# Reading a minibinder interface on a Paenibacillus glycosyltransferase domain

A tyrosine near the end of a helix marks this site, with phenylalanines to one side and charged residues to the other. It belongs to the target, a Paenibacillus protein containing a glycosyltransferase subfamily 4-like N-terminal domain. The binder is a 65-residue minibinder. All structures and binding effects here are computed, not measured, and may be mistaken.

Target: MRILLVTYWGLTNMGGIWTYMSQLAAKLREQGHTVTLMGSNAENQTLYLLDNNFSFDKKAFYSTLLPHLDPLNYPHLHAEHGIFSFELGRYVFEGGAAYLGLDGYDIIHAQDPIASYAVRRILKEPVPLITSVHGALAREAYYEYKALEPELTPEEYAGRPIWGYFRRMEALGAEAADMVLVSPPNGSASW

Starting binder: MEEELEELDELIEELDEESEDSKDAKVIVMKVLILFIKEEIVDEEIAKRGKRVAEKALAYIRRNR

Structure prediction before any mutation:
């Protein structure tokens, strides 16, 4: 079968999603499947197909798109800077995935809820969409904010609109999938 | 490549007509994306991808009217 493994996040890094994707791809190829990998480069500037060296310039598109989603015409998107930044990044990913193409695969396997939702929105054909959840997006994003605000507590973070935004993305990603797979080590963290 | 570019221009014109008054952020994103791709067309493969994106944008707009 022709299989697409796709993530909103980076390829070829030390992250758990990449480790899972690379191991899964190796096993699927041993079984005789054709596996394509889609994700961002290490600098998060391009979205690309690892084996085909075909790419989309996310940074350039982000900069081109930004003035068209201005506060005067889209006040709801600008209610909170952090949410706007992620919404814009999600639109850029969705556009890049459409450009790189989702046609010609027998199965698409998204590795996170953001990729899952984006893929569902741009799929033309009834291709099976499997989505792996490698962790709680909303809870794991806390550590990104804590890196910038070392005294940020989980309770303070969970009270921010960005928490609700990530929880919504988790729900939308799960609802978009035909099947959801959960990875126990990262998804078992208690809050 | 000239044929693909002409077809893309026709799709862009149709897209503009179908979405003239739209404030839908998704529509704006797709329109900007198509123009962004058009400015980066250096071969037939990229032109074909631009056309495919334009066709998806038109389908979205028509479905959500």
């Amino acid at each position: 079968m022709r299989i697409l493994l796709v993530t909103y996040w980076g390829l070829t890094n030390m992250g758990g999603i990449w480790t899972y994707m690379s191991q899964l791809a190796a096993k699927l190829r041993e079984q005789g499947h054709t596996v394509t990998l889609m994700g961002s480069n290490a600098e998060n500037q391009t979205l690309y197909l690892l084996d085909n060296n075909f790419s989309f310039d996310k940074k350039a598109f982000y900069s081109t798109l930004l003035p068209h989603l201005d506060p005067l015409n889209y006040p709801h998107l600008h209610a909170e800077h952090g949410i706007f930044s992620f919404e814009l990044g999600r639109y850029v990913f969705e556009g890049g995935a459409a450009y790189l193409g989702l046609d010609g695969y027998d199965i698409i396997h998204a590795q996170d809820p953001i990729a899952s939702y984006a893929v569902r929105r741009i799929l033309k054909e009834p291709v099976p969409l499997i989505t792996s959840v490698h962790g709680a997006l909303a809870r794991e994003a806390y550590y990104e904010y804590k890196a910038l605000e070392p005294e940020l507590t989980p309770e303070e973070y969970a009270g921010r609109p960005i928490w609700g935004y990530f929880r919504r993305m988790e729900a939308l990603g799960a609802e978009a999938a035909d099947m959801v797979l959960v990875s126990p080590p990262n998804g078992s963290a208690s809050w | 490549m000239e044929e693909e570019l002409e077809e893309l221009d026709e799709l862009i014109e149709e897209l503009d007509e179908e979405s003239e008054d739209s404030k839908d952020a998704k529509v704006i994103v797709m329109k900007v994306l198509i123009l962004f791709i058009k400015e980066e067309i250096v071969d037939e493969e990229i032109a074909k991808r631009g056309k495919r994106v334009a066709e998806k944008a038109l389908a979205y707009i028509r479905r959500n009217r």

Every edit is to the binder. Each mutant is built on the running best and compared with it.

## The two contacting helices

Problem: V32, in binder helix 2, rests against target F61, T64, L65 and H68. Does V32L affect binding?

Solution: It seems to: predicted binding weakens sharply, and the edit is dropped. No reliable pose emerges, perhaps because this hollow cannot fit the longer leucine.

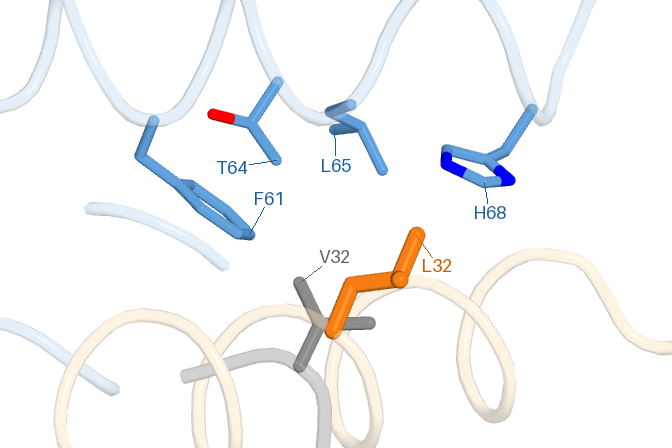
V32L beside target F61, T64, L65 and H68, with the old side chain gray, the new one orange and target residues blue. Dashes in these pictures mark polar contacts in a single prediction; the text counts only contacts that most of the models share.

Problem: V53, in binder helix 3, grazes target A98 and Y99. In the model, does V53F tighten or loosen the complex?

Solution: It loosens the modelled complex and is dropped. The ring only brushes A98, and binder R49 stops packing on target Y99, so the bulk may disturb a neighbour.

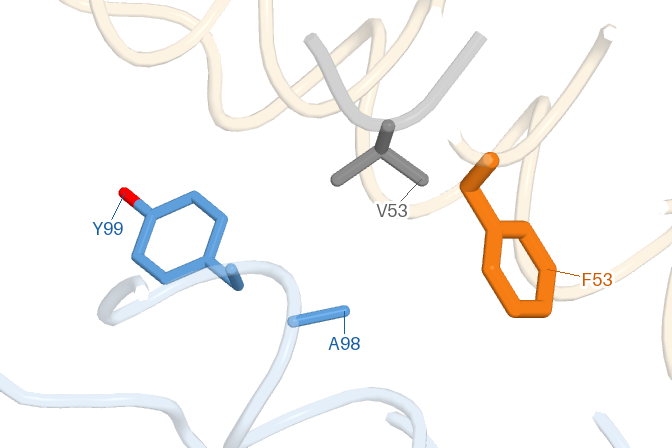
V53F beside target A98 and Y99.

Problem: A25, in binder helix 2, lies against target Y74 and Y91. What does A25V do to complex formation?

Solution: Complex formation is predicted to be favoured, and this mutant becomes the running best. Valine keeps both tyrosines and reaches target L69, probably filling nonpolar space that alanine leaves empty.

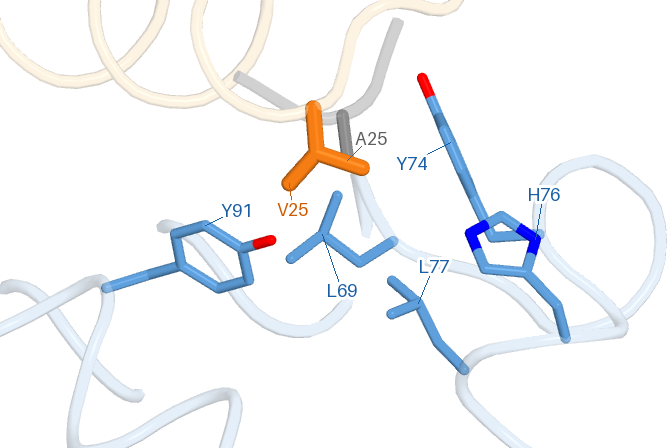
A25V among target L69, Y74, L77 and Y91.

## Along helix 3

Problem: Binder I46 skims target F54 and Y99, and binder R52 skims target D103. Does I46V+R52L affect binding?

Solution: It doesn't appear to in the prediction, and neither edit is kept. V46 packs on Y99 while L52 finds no lasting partner, suggesting that both positions are peripheral here.

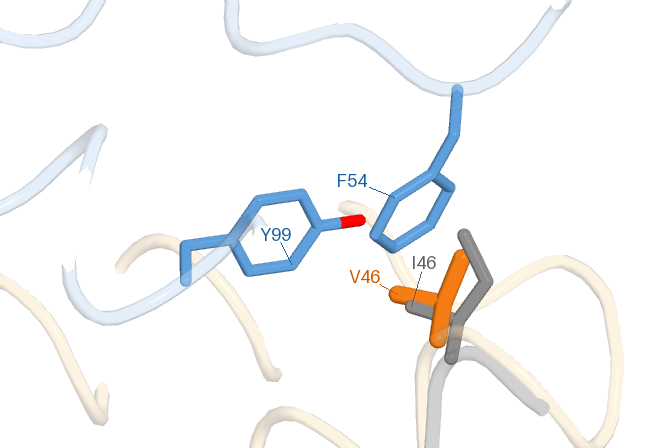
I46V beside target F54 and Y99.

Problem: Binder R49 packs on target F54 and Y99 and hydrogen-bonds to the backbone of Y99 and L100. Does R49H tighten or loosen the modelled complex?

Solution: It loosens it greatly in the model and is discarded. Histidine holds Y99 but loses F54 and L100, and the pose shifts. Arginine's reach and multiple hydrogen-bond donors probably suit the exposed carbonyls at this helix end.

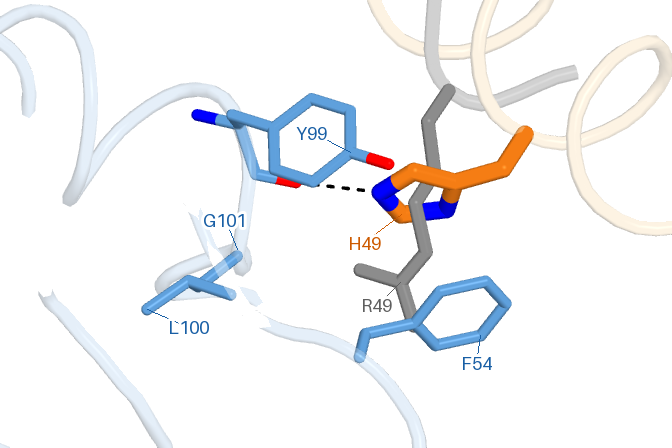
R49H beside target F54, Y99, L100 and G101.

Problem: Binder R63 makes glancing contact with target K124. How does R63E bear on complex formation?

Solution: It is predicted to leave complex formation essentially unaffected, so R63 stays. Glutamate forms a salt bridge with K124, but an exposed ion pair may barely repay the water it displaces.

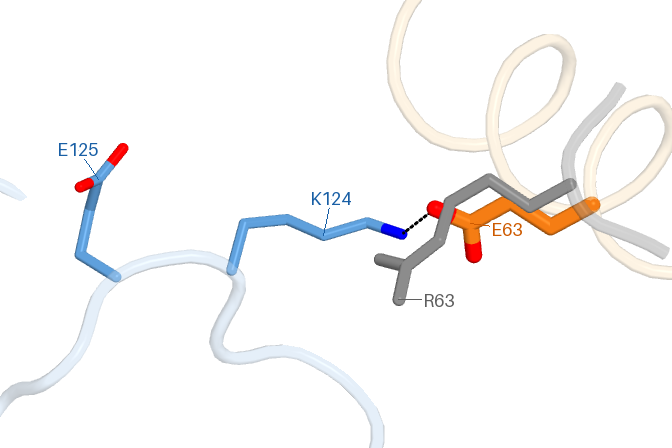
R63E beside target K124 and E125.

## The aromatic patch and the far rim

Problem: F36, in binder helix 2, covers target F56, A60, F61 and T64. Does F36L affect binding?

Solution: It seems to: predicted binding falls steeply, and F36 stays. Leucine retains only F61, suggesting that this patch needs a broad ring.

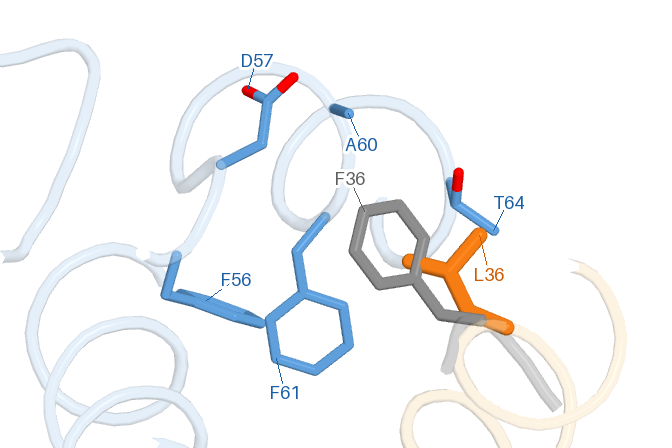
F36L beside target F56, A60, F61 and T64.

Problem: K56, in binder helix 3, forms a salt bridge with target D103. In the model, does K56Y tighten or loosen the complex?

Solution: It tightens the modelled complex, giving a new running best. Tyrosine packs on target R121 and I122 and hydrogen-bonds to E94 and the R121 backbone. Covering nonpolar surface may be worth more than the lost ion pair.

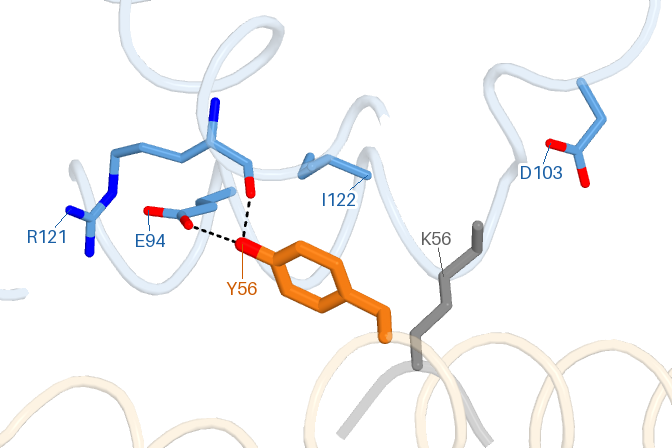
K56Y among target E94, D103, R121 and I122.

Problem: L33, in binder helix 2, nestles against target F56, F61 and G95. What follows from L33K for complex formation?

Solution: Complex formation is predicted to be strongly disfavoured, and the edit is dropped. The model finds no dependable pose, plausibly because a charge would be buried among nonpolar groups.

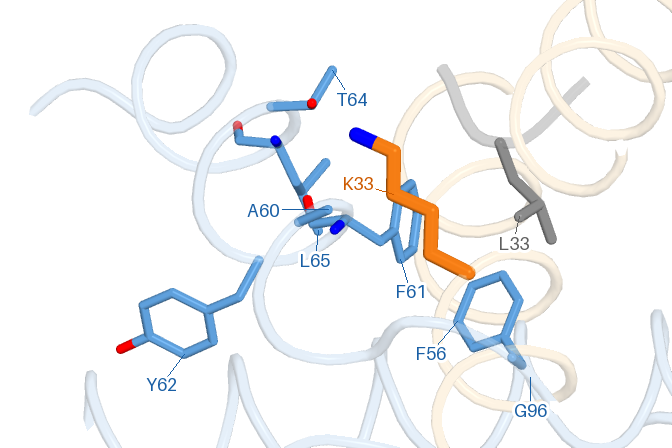
L33K, overlaid on the earlier design's pose, near target F56, F61 and L65.

## The charged edge and the helix 2 face

Problem: K26, in binder helix 2, forms a salt bridge with target E94 and, despite their like charges, packs on target R121 and bonds to its backbone. Binder Y56 also touches both, plus target I122. Does K26E+Y56T affect binding?

Solution: Predicted binding hardly changes, and neither edit is kept. E26 pairs with R121 but sits near E94, while T56 packs on target I122 and K124. Either charge at 26 seems to meet both attraction and repulsion.

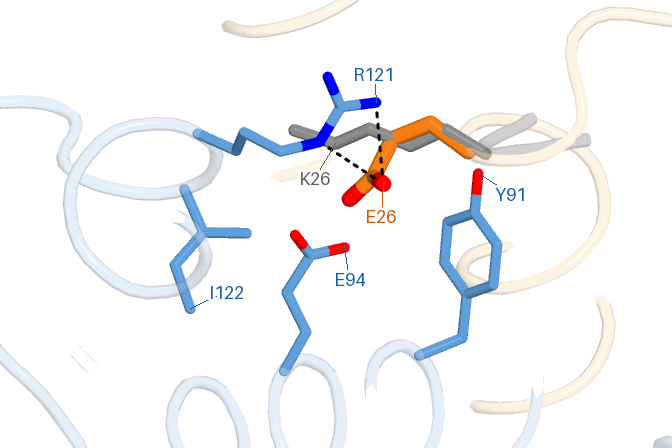
K26E beside target Y91, E94, R121 and I122.

Problem: Binder Y56 still bonds to target E94 and the R121 backbone and packs on R121 and I122. Does Y56V tighten or loosen the modelled complex?

Solution: Neither; the modelled complex is about as tight, and Y56 stays. Valine loses the hydrogen bonds but packs on target I122 and K124. Contact with I122, shared by tyrosine, threonine and valine, may be what counts.

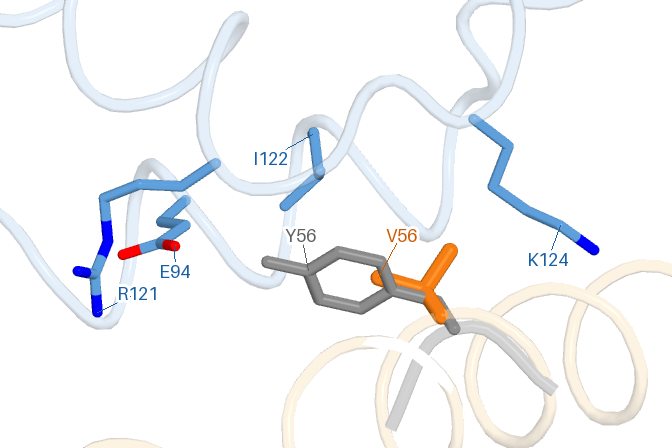
Y56V among target E94, R121, I122 and K124.

Problem: Binder K26 engages target E94 and R121, and I37, in binder helix 2, leans on target Y99. What does K26I+I37V do to complex formation?

Solution: Complex formation is predicted to be disfavoured, and both edits are dropped. I26 trades the charged pair for target Y91, while V37 keeps Y99. The lost contacts or the smaller side chain at 37 could be responsible.

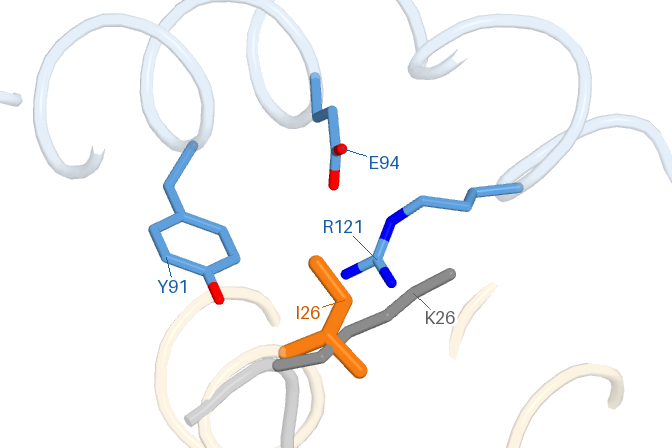
K26I beside target Y91, E94 and R121.

Problem: Binder V32 sits among target F61, T64, L65 and H68. Does V32S affect binding?

Solution: It seems to: predicted binding is far weaker, so V32 stays. Serine touches only F61. Taken with V32L, this suggests a hollow that needs a nonpolar side chain of valine's size.

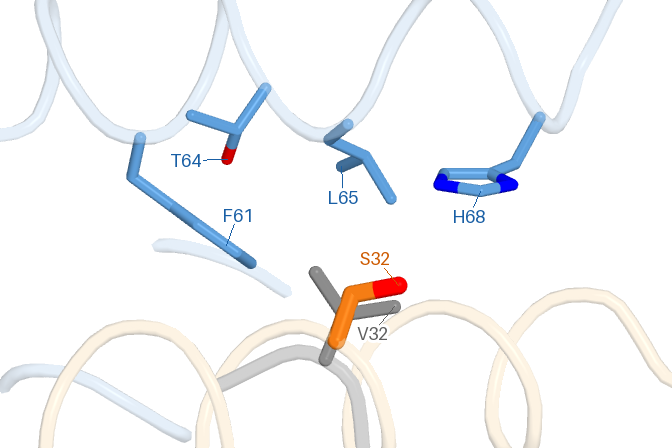
V32S beside target F61, T64, L65 and H68.

Problem: Binder K26 lies between target E94 and R121, and E55, in binder helix 3, grazes target K124. In the model, does K26F+E55R tighten or loosen the complex?

Solution: It tightens the modelled complex, and both edits enter the running best. F26 packs on target E94, R121 and I122, while R55 makes no stable contact. Binder R52 and Y56 gain bonds to the target backbone. A neutral ring could cover this edge without repulsion, but neither edit is tested alone.

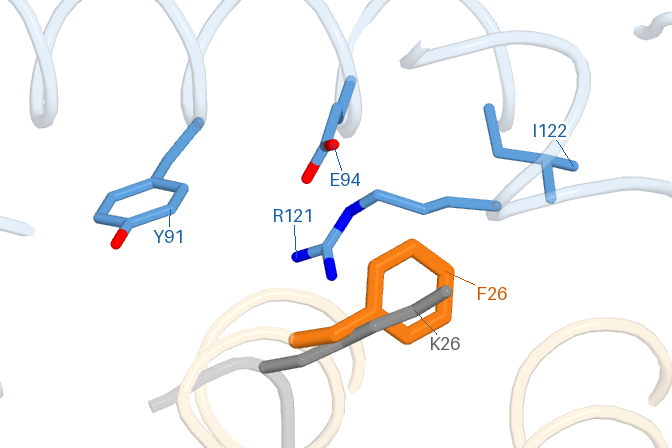
K26F beside target Y91, E94, R121 and I122.

## Around target A98 and Y99

Problem: M30, in binder helix 2, packs on target A98. How does M30W bear on complex formation?

Solution: Complex formation is predicted to be disfavoured, and M30 stays. Tryptophan adds target G95 and I122, but binder F26 loses target E94 and I122. The large ring probably crowds its neighbour.

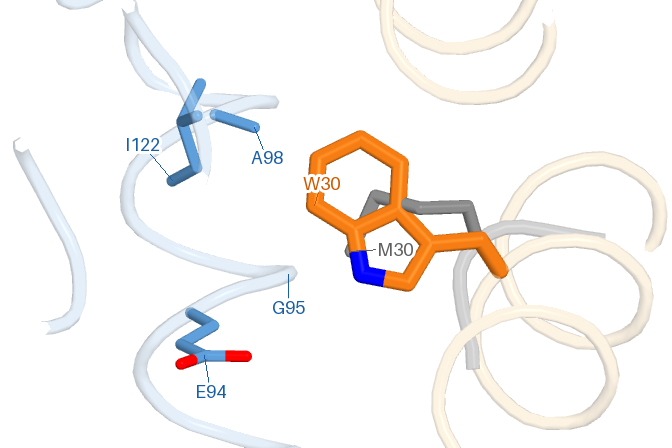
M30W among target E94, G95, A98 and I122.

Problem: I46, in binder helix 3, only brushes target Y99. Does I46M affect binding?

Solution: It doesn't appear to in the prediction, and I46 stays. Methionine makes equally faint contact, as expected at the margin of an interface.

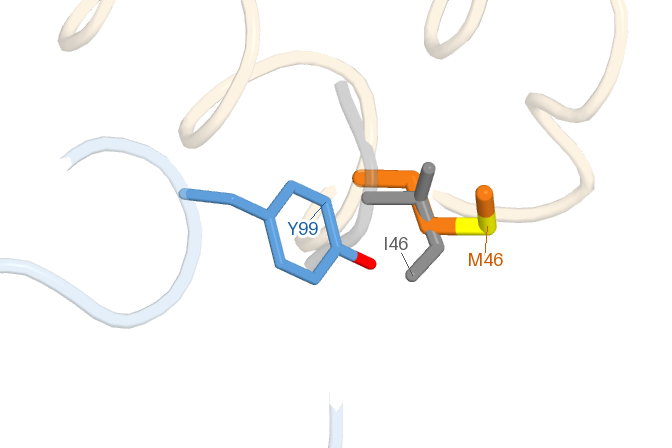
I46M beside target Y99.

Problem: Binder Y56 now packs on target A98, D103 and I122, bonding to D103 and the backbone of L102 and D103. Does Y56Q tighten or loosen the modelled complex?

Solution: It loosens it in the model and is dropped. Glutamine packs only on target K124, and binder M30 and R52 lose contacts too. Unlike threonine and valine in the earlier background, it misses I122, which may explain the difference.

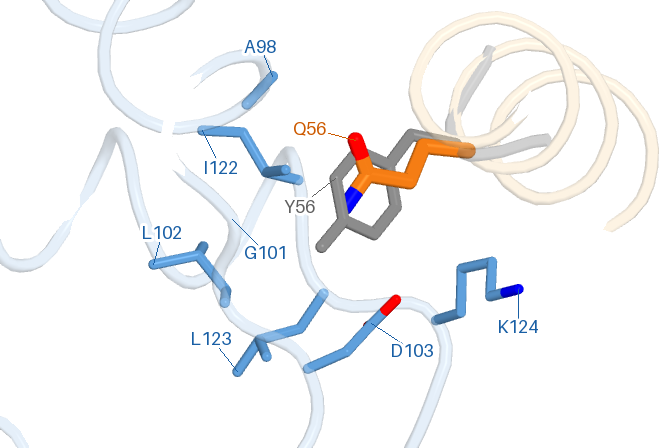
Y56Q among target A98, L102, D103, I122 and K124.

Problem: K23, in a binder loop, grazes target Y74, and binder I37 packs on target Y99. What does K23R+I37N do to complex formation?

Solution: Complex formation is predicted to be strongly disfavoured, and both edits are dropped. No trustworthy pose remains. Putting polar asparagine against the Y99 ring is a plausible cause, though K23R may contribute.

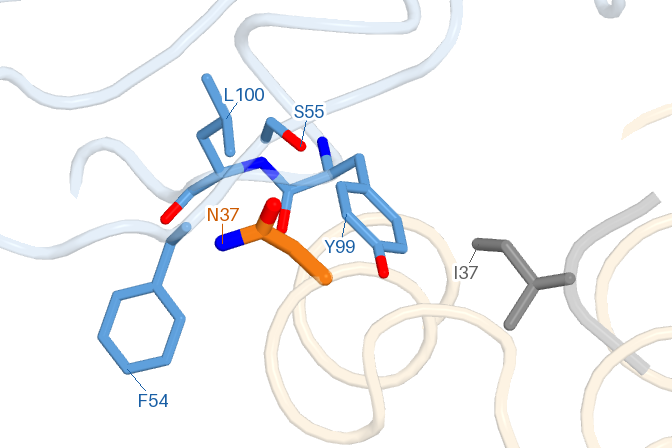
I37N, overlaid on the earlier design's pose, near target F54, Y99 and L100.

## The whole interface

The overall best carries A25V+K26F+E55R+K56Y. It is predicted to bind far better than the starting design, with a confidently modelled interface.

Final binder: MEEELEELDELIEELDEESEDSKDVFVIVMKVLILFIKEEIVDEEIAKRGKRVARYALAYIRRNR

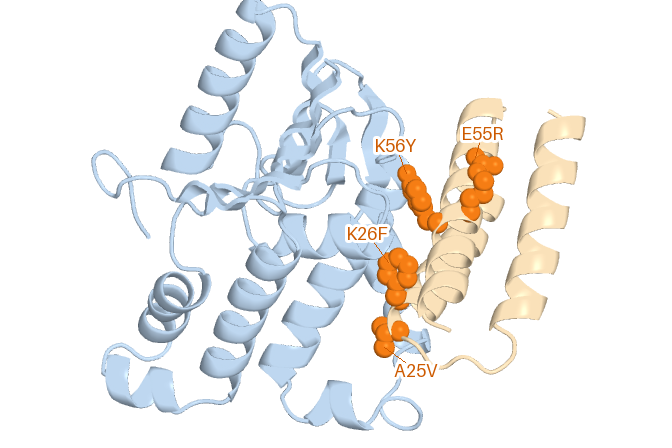
The final complex, with the target pale blue, the binder pale orange and the side chains changed from the start as orange spheres.

The predictions favor a closely fitted nonpolar face on binder helix 2. Binder V32, L33 and F36 carry its core, supplying a small branched side chain, an uncharged aliphatic one and a broad ring to the surface around target F56, F61 and L65. Valine at 25 extends this face to target L69, Y74 and Y91. Phenylalanine at 26 and isoleucine at 37 look suitable, although those positions are only edited in pairs.

On binder helix 3, the predictions favor arginine at 49 for the backbone of target Y99 and L100, and a side chain at 56 that packs on target I122, as tyrosine does. Binder positions 46 and 63 appear tolerant of the changes tried. The models argue against large rings at binder 30 or 53, polar or charged side chains in the core, and a side chain larger than valine at 32.